# Designing a minibinder for a Rhodospirillales MPN domain-containing protein

Target sequence: MTAMGSGDWDRLFGGGEPLPPRIVLPGALAESIRAAARSAYPDEGCGLLVGQGERVTRVVPSRNVALRGRDRFEVDPRVRLDLMKALRGTPERLLGHWHSHPDAPAVPSATDLAQAYEPALLWLICGVSGTGEAALSAWKMVPEAGAFTPVPLVVEDVTRG

Starting binder, 63 residues: QRYYERLLRVLAEDPDYAEDAIAFLRETGVSPEELARLFIRVAGNEEQRRRLEEFAREYERQQ

Folding the sequences together gives this model.
């Protein structure tokens, strides 16, 4: 059973750390996600979220490389791997990813559940419409329940900083 | 299995990602056998084939 030694655990620490009980999203980053979701419309947009503690610190753009991108997403594996390499030795970690739901609510879909193979990651969902509405919500996969549960999300006002 | 093919294609082009790719794949639980079956499809030359074989051996060793 001892699959990991102390050094292995330290190397993977950022990837295996539990999500904080709530997520703080700076307003400027929230707007960058909304803008990316609008730009991808009517396809699903996506990207990666970097954080430290409970705070999202960066949003890393990614193409949606899914073949049928209107109702599913796949982050470009090169973007993912580049990010993992860049985060080594830093206090930041890969917190999760975001994707958008064109003309659908900001709640996990059956497709999202089927693709939730990394339960330690945050799922940030942006419901985006053709008129530019862009609602945000945060979720985590709970494997023993076979379902997503909400994660409290605090979106900071852009003017506060 | 299309996502793993994309990941293996990145590794075939640049083996510098190997440590990070192993960490990612371990979290997803994909088997070494599944990866071995896929690398033949993605290697475009002998150098890339060698890189993927080395990756598969390292991934299996760390299971």

The site on this MPN domain-containing protein centres on a helix bearing nonpolar P77, L81 and M84 among charged R78, R80, D82 and K85. Nearby target loops supply V65, E74, R88, Y117 and E118. The binder meets them with its first two helices.

All structures and binding outcomes here are computed rather than measured. Each mutant is built from and compared with the template, the best design so far. Below, residues belong to the binder unless identified as the target's.

## 1. Y3I and V10M

True or false: the Y3I, V10M mutant binds less tightly than the template.

Prediction: True, far less tightly. In the template's first helix, Y3 rests against target E74 and P77, and V10 against target R78. The mutant cannot be placed reliably. Losing the ring or lengthening the valine may spoil the fit.

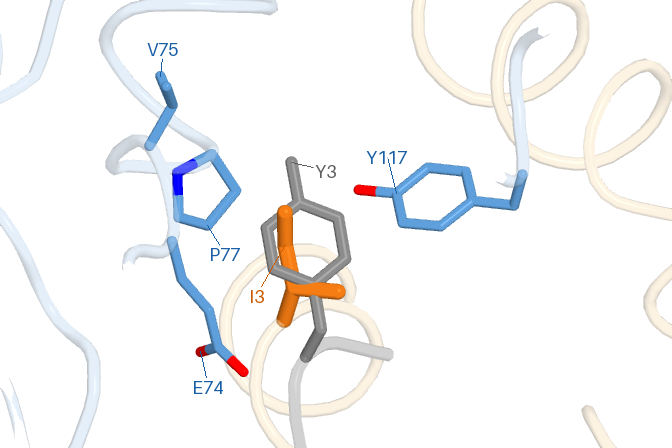
Y3I overlaid on the template's pose near target E74, V75 and P77, with the old side chain gray, the new orange and target residues blue. Only one of the repeated predictions is pictured each time, with dashes for its possible hydrogen bonds; a bond that most other predictions lack is treated as absent in the text.

## 2. A23M and F24N

Do A23M and F24N bring about stronger binding?

Prediction: No, binding weakens. On helix 2, A23 has no stable contact, while F24 lies against target R80, M84 and E118. The mutant's position is uncertain, but small, polar asparagine probably covers that patch poorly.

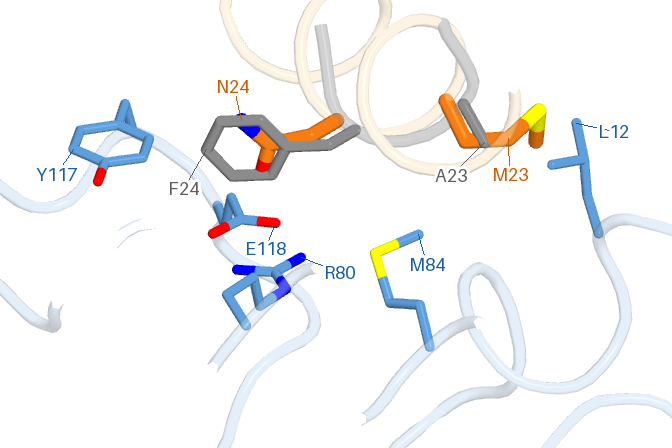
F24N and A23M overlaid on the template's pose near target R80, M84 and E118.

## 3. V10T and Y17L

What is the binding outcome of V10T with Y17L?

Prediction: A reduction. Y17, on helix 2, touches target R78 and L81 and hydrogen-bonds to target D82. Leucine cannot make that bond, and threonine adds polarity where V10 packs. Either could matter, and no dependable bound structure emerges.

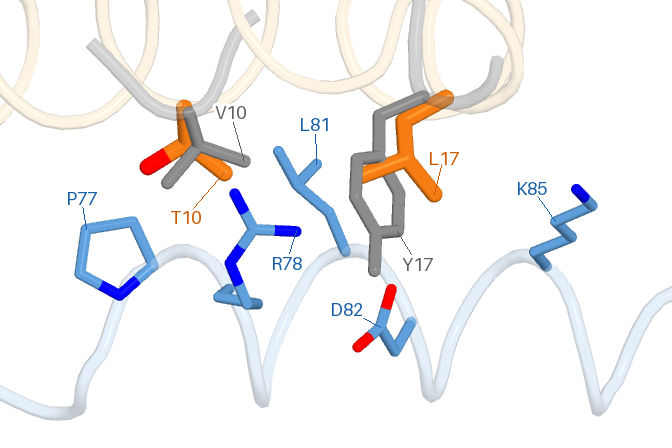
Y17L and V10T beside target R78, L81 and D82.

## 4. R2Y and R6D

In which direction do R2Y and R6D push binding?

Prediction: Downward. On helix 1, R2 only grazes target L67, whereas R6 hydrogen-bonds to the backbone of target V65 and forms a salt bridge with target E74. The mutant's placement is unclear, but a short, negative aspartate seems ill suited to both roles.

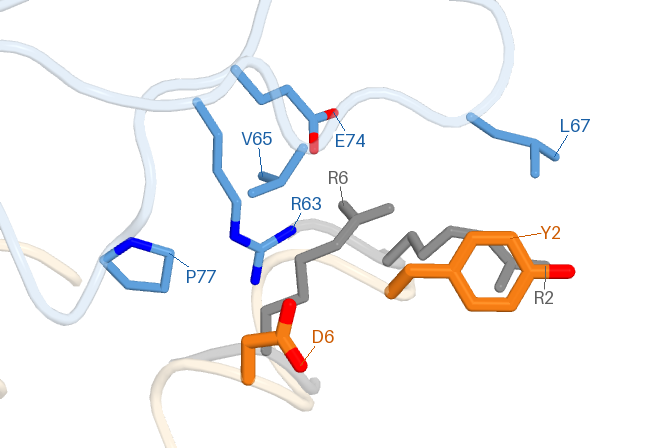
R6D and R2Y beside target V65, L67 and E74.

## 5. L25F and E27R

Should the L25F, E27R mutant bind worse than the template?

Prediction: No, it should bind far better, and it becomes the template. Both positions lie on helix 2, but 25 has no lasting target contact before or after. E27 sits near the like charge of target E118. R27 instead packs against target E118 and G15 and makes a backbone-to-backbone hydrogen bond with target G14, although it approaches positive target R80.

The binder also shifts: Y3 hydrogen-bonds to the backbone of target V75, V10 reaches target L81, and Y17 reaches target K85. Relief of repulsion is a plausible cause, though L25F may contribute.

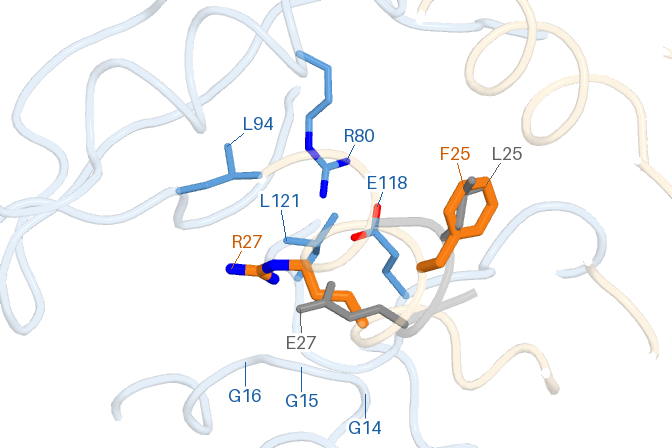
E27R and L25F with target G14, G15, R80 and E118.

## 6. E19D and T28V

True or false: the E19D, T28V mutant binds less tightly than the template.

Prediction: True, it binds less tightly. On helix 2, E19 forms a salt bridge with target R88, which the shorter aspartate hardly reaches. V28 sits more snugly than threonine against target Y117 and E118, but Y3 loses target E74 and Y4 loses target Y117. These losses may outweigh the new packing, including that of A23 against target W9 and F13.

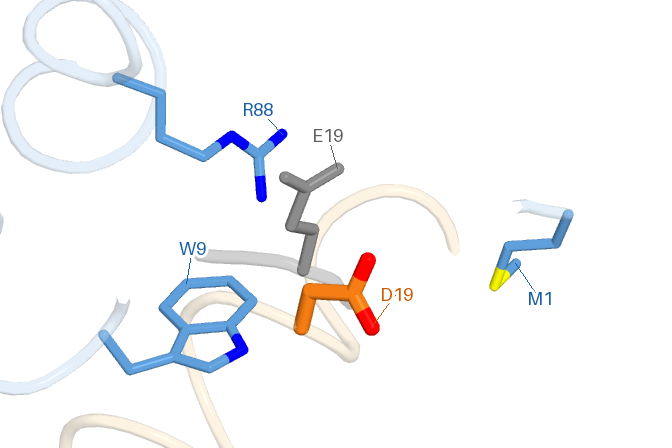
E19D beside target W9 and R88.

## 7. L7V and A23E

Do L7V and A23E bring about stronger binding?

Prediction: Yes, much stronger, and this mutant becomes the template. On helix 1, the smaller V7 keeps leucine's contact with target L81. E23 lies against target M84, which alanine only brushes. D20 trades target M84 for L81 and gains a salt bridge with target K85, while R27 leaves target G15. The helices may seat better, but neither replacement can be credited alone.

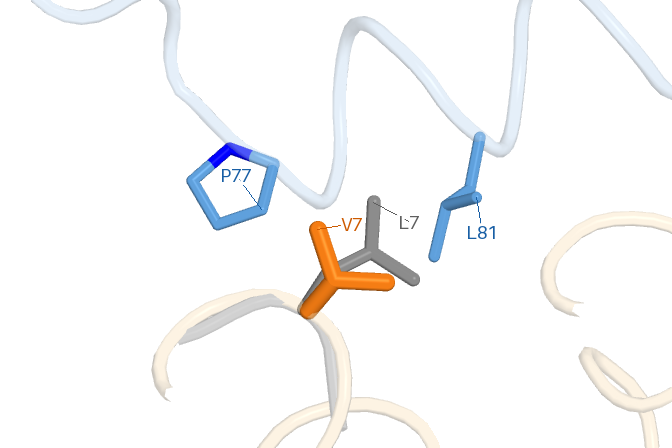
L7V beside target P77 and L81.

## 8. V7S and Y17N

What is the binding outcome of V7S with Y17N?

Prediction: A large reduction. V7 and Y17 both cover target L81, and Y17 also bonds to target D82. No reliable pose is found for the mutant, whose small polar side chains are probably poor partners for that leucine.

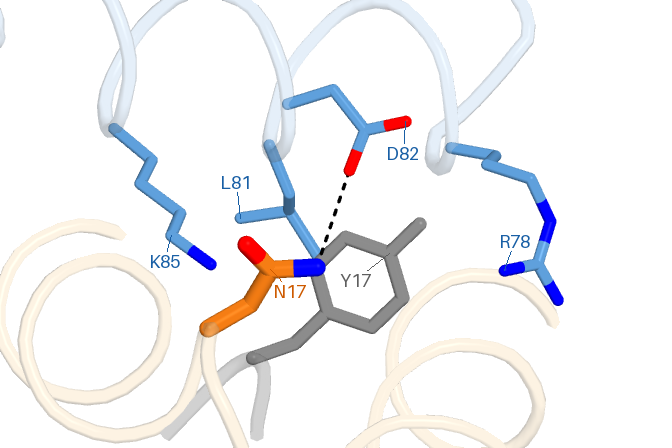
Y17N beside target L81, D82 and K85.

## 9. R6E and R27E

In which direction do R6E and R27E push binding?

Prediction: Sharply downward. E6 loses the arginine's bonds to target V65 and E74. Position 27 swaps the template's salt bridge with target E118 for one with target R80, and bonds to the backbone of target G14. New bridges from R2 to target E74 and E23 to target R88 do not rescue it. Putting acids where the target presents glutamates is the likely problem.

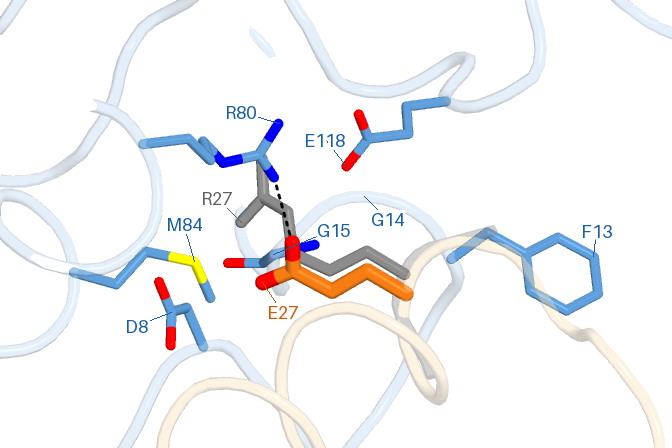
R27E beside target G14, R80 and E118.

## 10. Y17L and F55L

Should the Y17L, F55L mutant bind worse than the template?

Prediction: Yes, worse. L17 still touches target L81 and K85 but loses the hydrogen bond to target D82, which now has the negative D14 nearby. Position 55, on helix 4, goes from no steady contact to skimming target M1. Losing the tyrosine is the likelier cause.

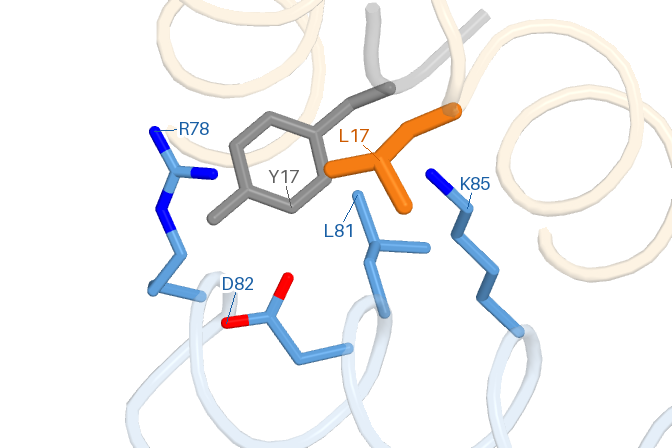
Y17L beside target L81, D82 and K85.

## 11. E19D and Q62A

True or false: the E19D, Q62A mutant binds less tightly than the template.

Prediction: False; binding is roughly equal, and the template stays. Position 62, on helix 4, holds no target contact either way. D19 again loses the bridge to target R88, but E23 now takes it up. Mutant 6 lacks E23, which may explain the difference.

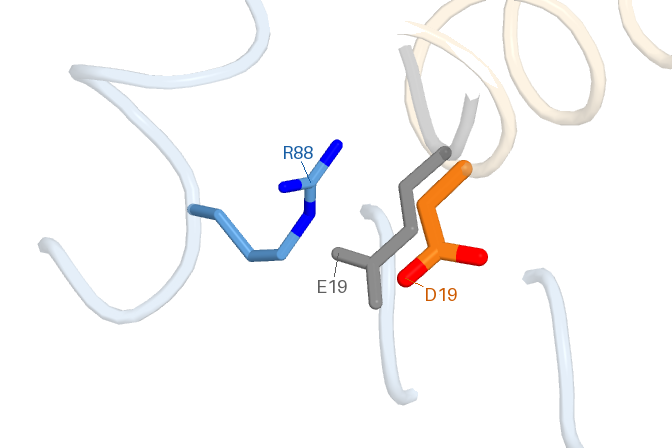
E19D beside target R88.

## 12. D20E and T28V

Do D20E and T28V bring about stronger binding?

Prediction: No; binding about matches the template, which is kept. On helix 2, E20 preserves the aspartate's salt bridges with target K85 and R88, suggesting that charge matters more than length here. V28 keeps target E118 and adds Y117, while F24 loses target M84.

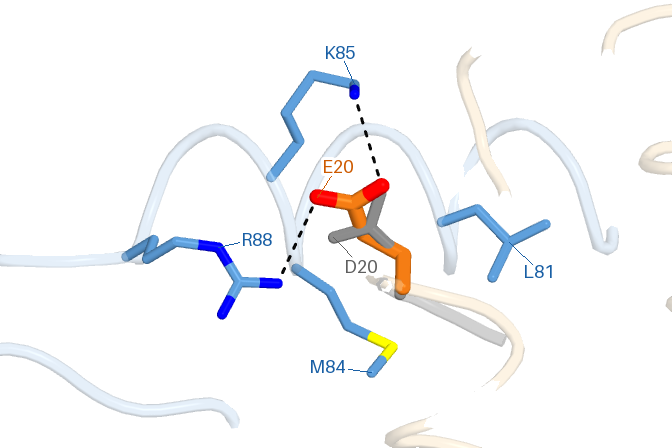
D20E beside target L81, M84, K85 and R88.

## 13. Y17W and R27Y

What is the binding outcome of Y17W with R27Y?

Prediction: A large reduction. The bonds from Y17 to target D82 and R27 to target E118 disappear, and neither new ring finds a stable contact. The binder shifts, separating Y3 from target V75. Added bulk at 17, lost charge at 27, or both may be responsible.

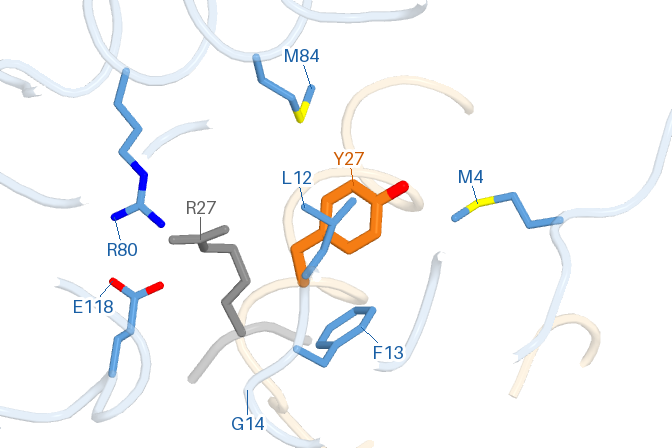
R27Y beside target G14, R80 and E118.

## 14. V7A and T28Y

In which direction do V7A and T28Y push binding?

Prediction: Steeply downward. In the template, V7 meets target L81 and T28 meets target E118. Alanine may be too short or tyrosine too bulky, but without a trustworthy pose the cause remains open.

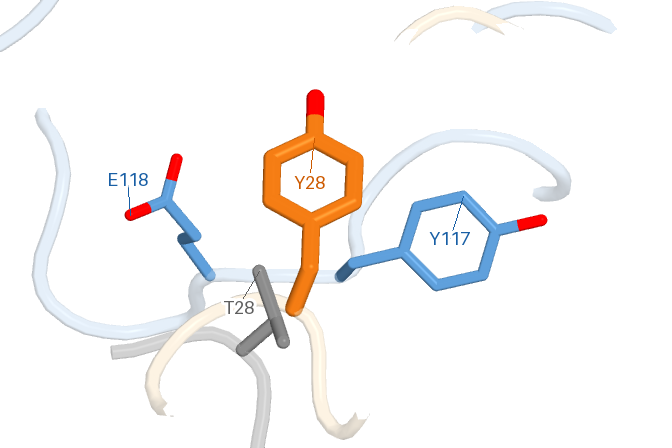
T28Y beside target Y117 and E118.

## 15. Q1L and D20N

Should the Q1L, D20N mutant bind worse than the template?

Prediction: Yes, far worse. Either residue at the N-terminus merely grazes target Y117. N20 still touches target L81 and K85, but loses the bridges to target K85 and R88 and the hydrogen bond to that lysine's backbone. R6 and V10 lose contacts too. Since asparagine is about the size of aspartate, the missing charge is the likely cause.

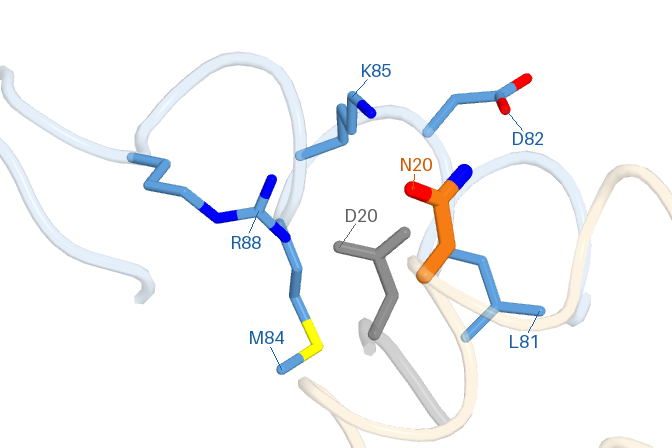
D20N beside target L81, K85 and R88.

## 16. R2I and Y4W

True or false: the R2I, Y4W mutant binds less tightly than the template.

Prediction: False; binding is roughly equal, so the template stays. Position 2 remains at the fringe near target E74. On helix 1, W4 leans on target Y117 as tyrosine does, so either ring appears to serve.

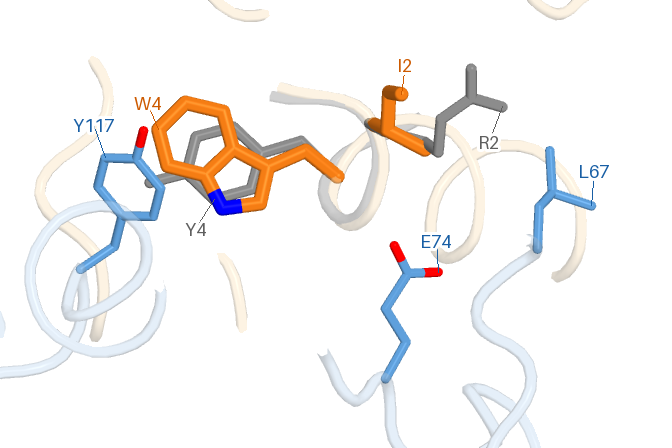
Y4W and R2I beside target L67, E74 and Y117.

## 17. Q1K and Y17N

Do Q1K and Y17N bring about stronger binding?

Prediction: No, binding weakens greatly. K1 makes fuller contact with target Y117, but N17 keeps only target L81, giving up target D82 and K85. D16 also loses its backbone hydrogen bond with target K85. This again points to the tyrosine's reach and hydroxyl.

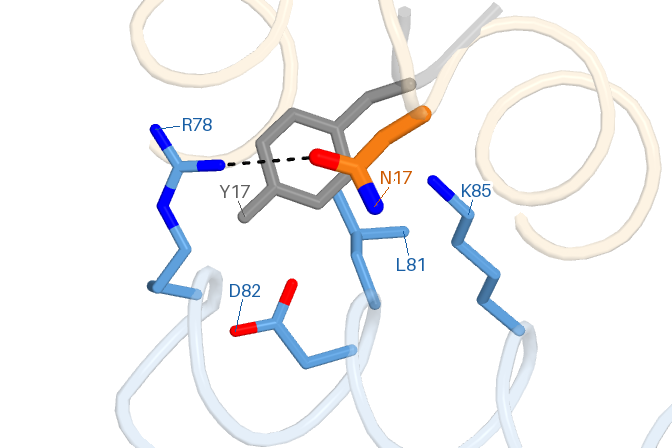
Y17N beside target L81, D82 and K85.

## What this target wants from a binder

The best design is mutant 7, carrying L7V, A23E, L25F and E27R. It is predicted to bind far better than the start, with a confidently modelled interface.

Final sequence: QRYYERVLRVLAEDPDYAEDAIEFFRRTGVSPEELARLFIRVAGNEEQRRRLEEFAREYERQQ

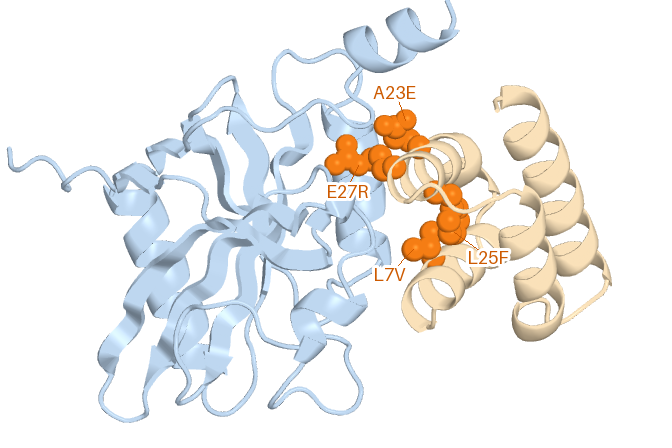
The final complex, with the target pale blue, the binder pale orange and side chains that differ from the start as orange spheres.

Replacements come in pairs, so preferences at single positions are inferences. Along the target helix, the predictions favor tyrosine at 17, covering target L81 and bonding to target D82, and either acid at 20, pairing with target K85 and R88. They favor valines at 7 and 10 around target L81, and F24 and E23 against target M84. E19 bridges to target R88, a role E23 may take over.

At one edge, they favor Y3 and R6 against target E74 and P77. At the other, they favor R27 and a compact residue at 28 beside target E118, with either tyrosine or tryptophan at 4 against target Y117.

The predictions weigh against acids at 6 or 27, a neutral amide at 20, very small residues at 7, asparagine at 24, tyrosine at 27 or 28, and every replacement tried for Y17.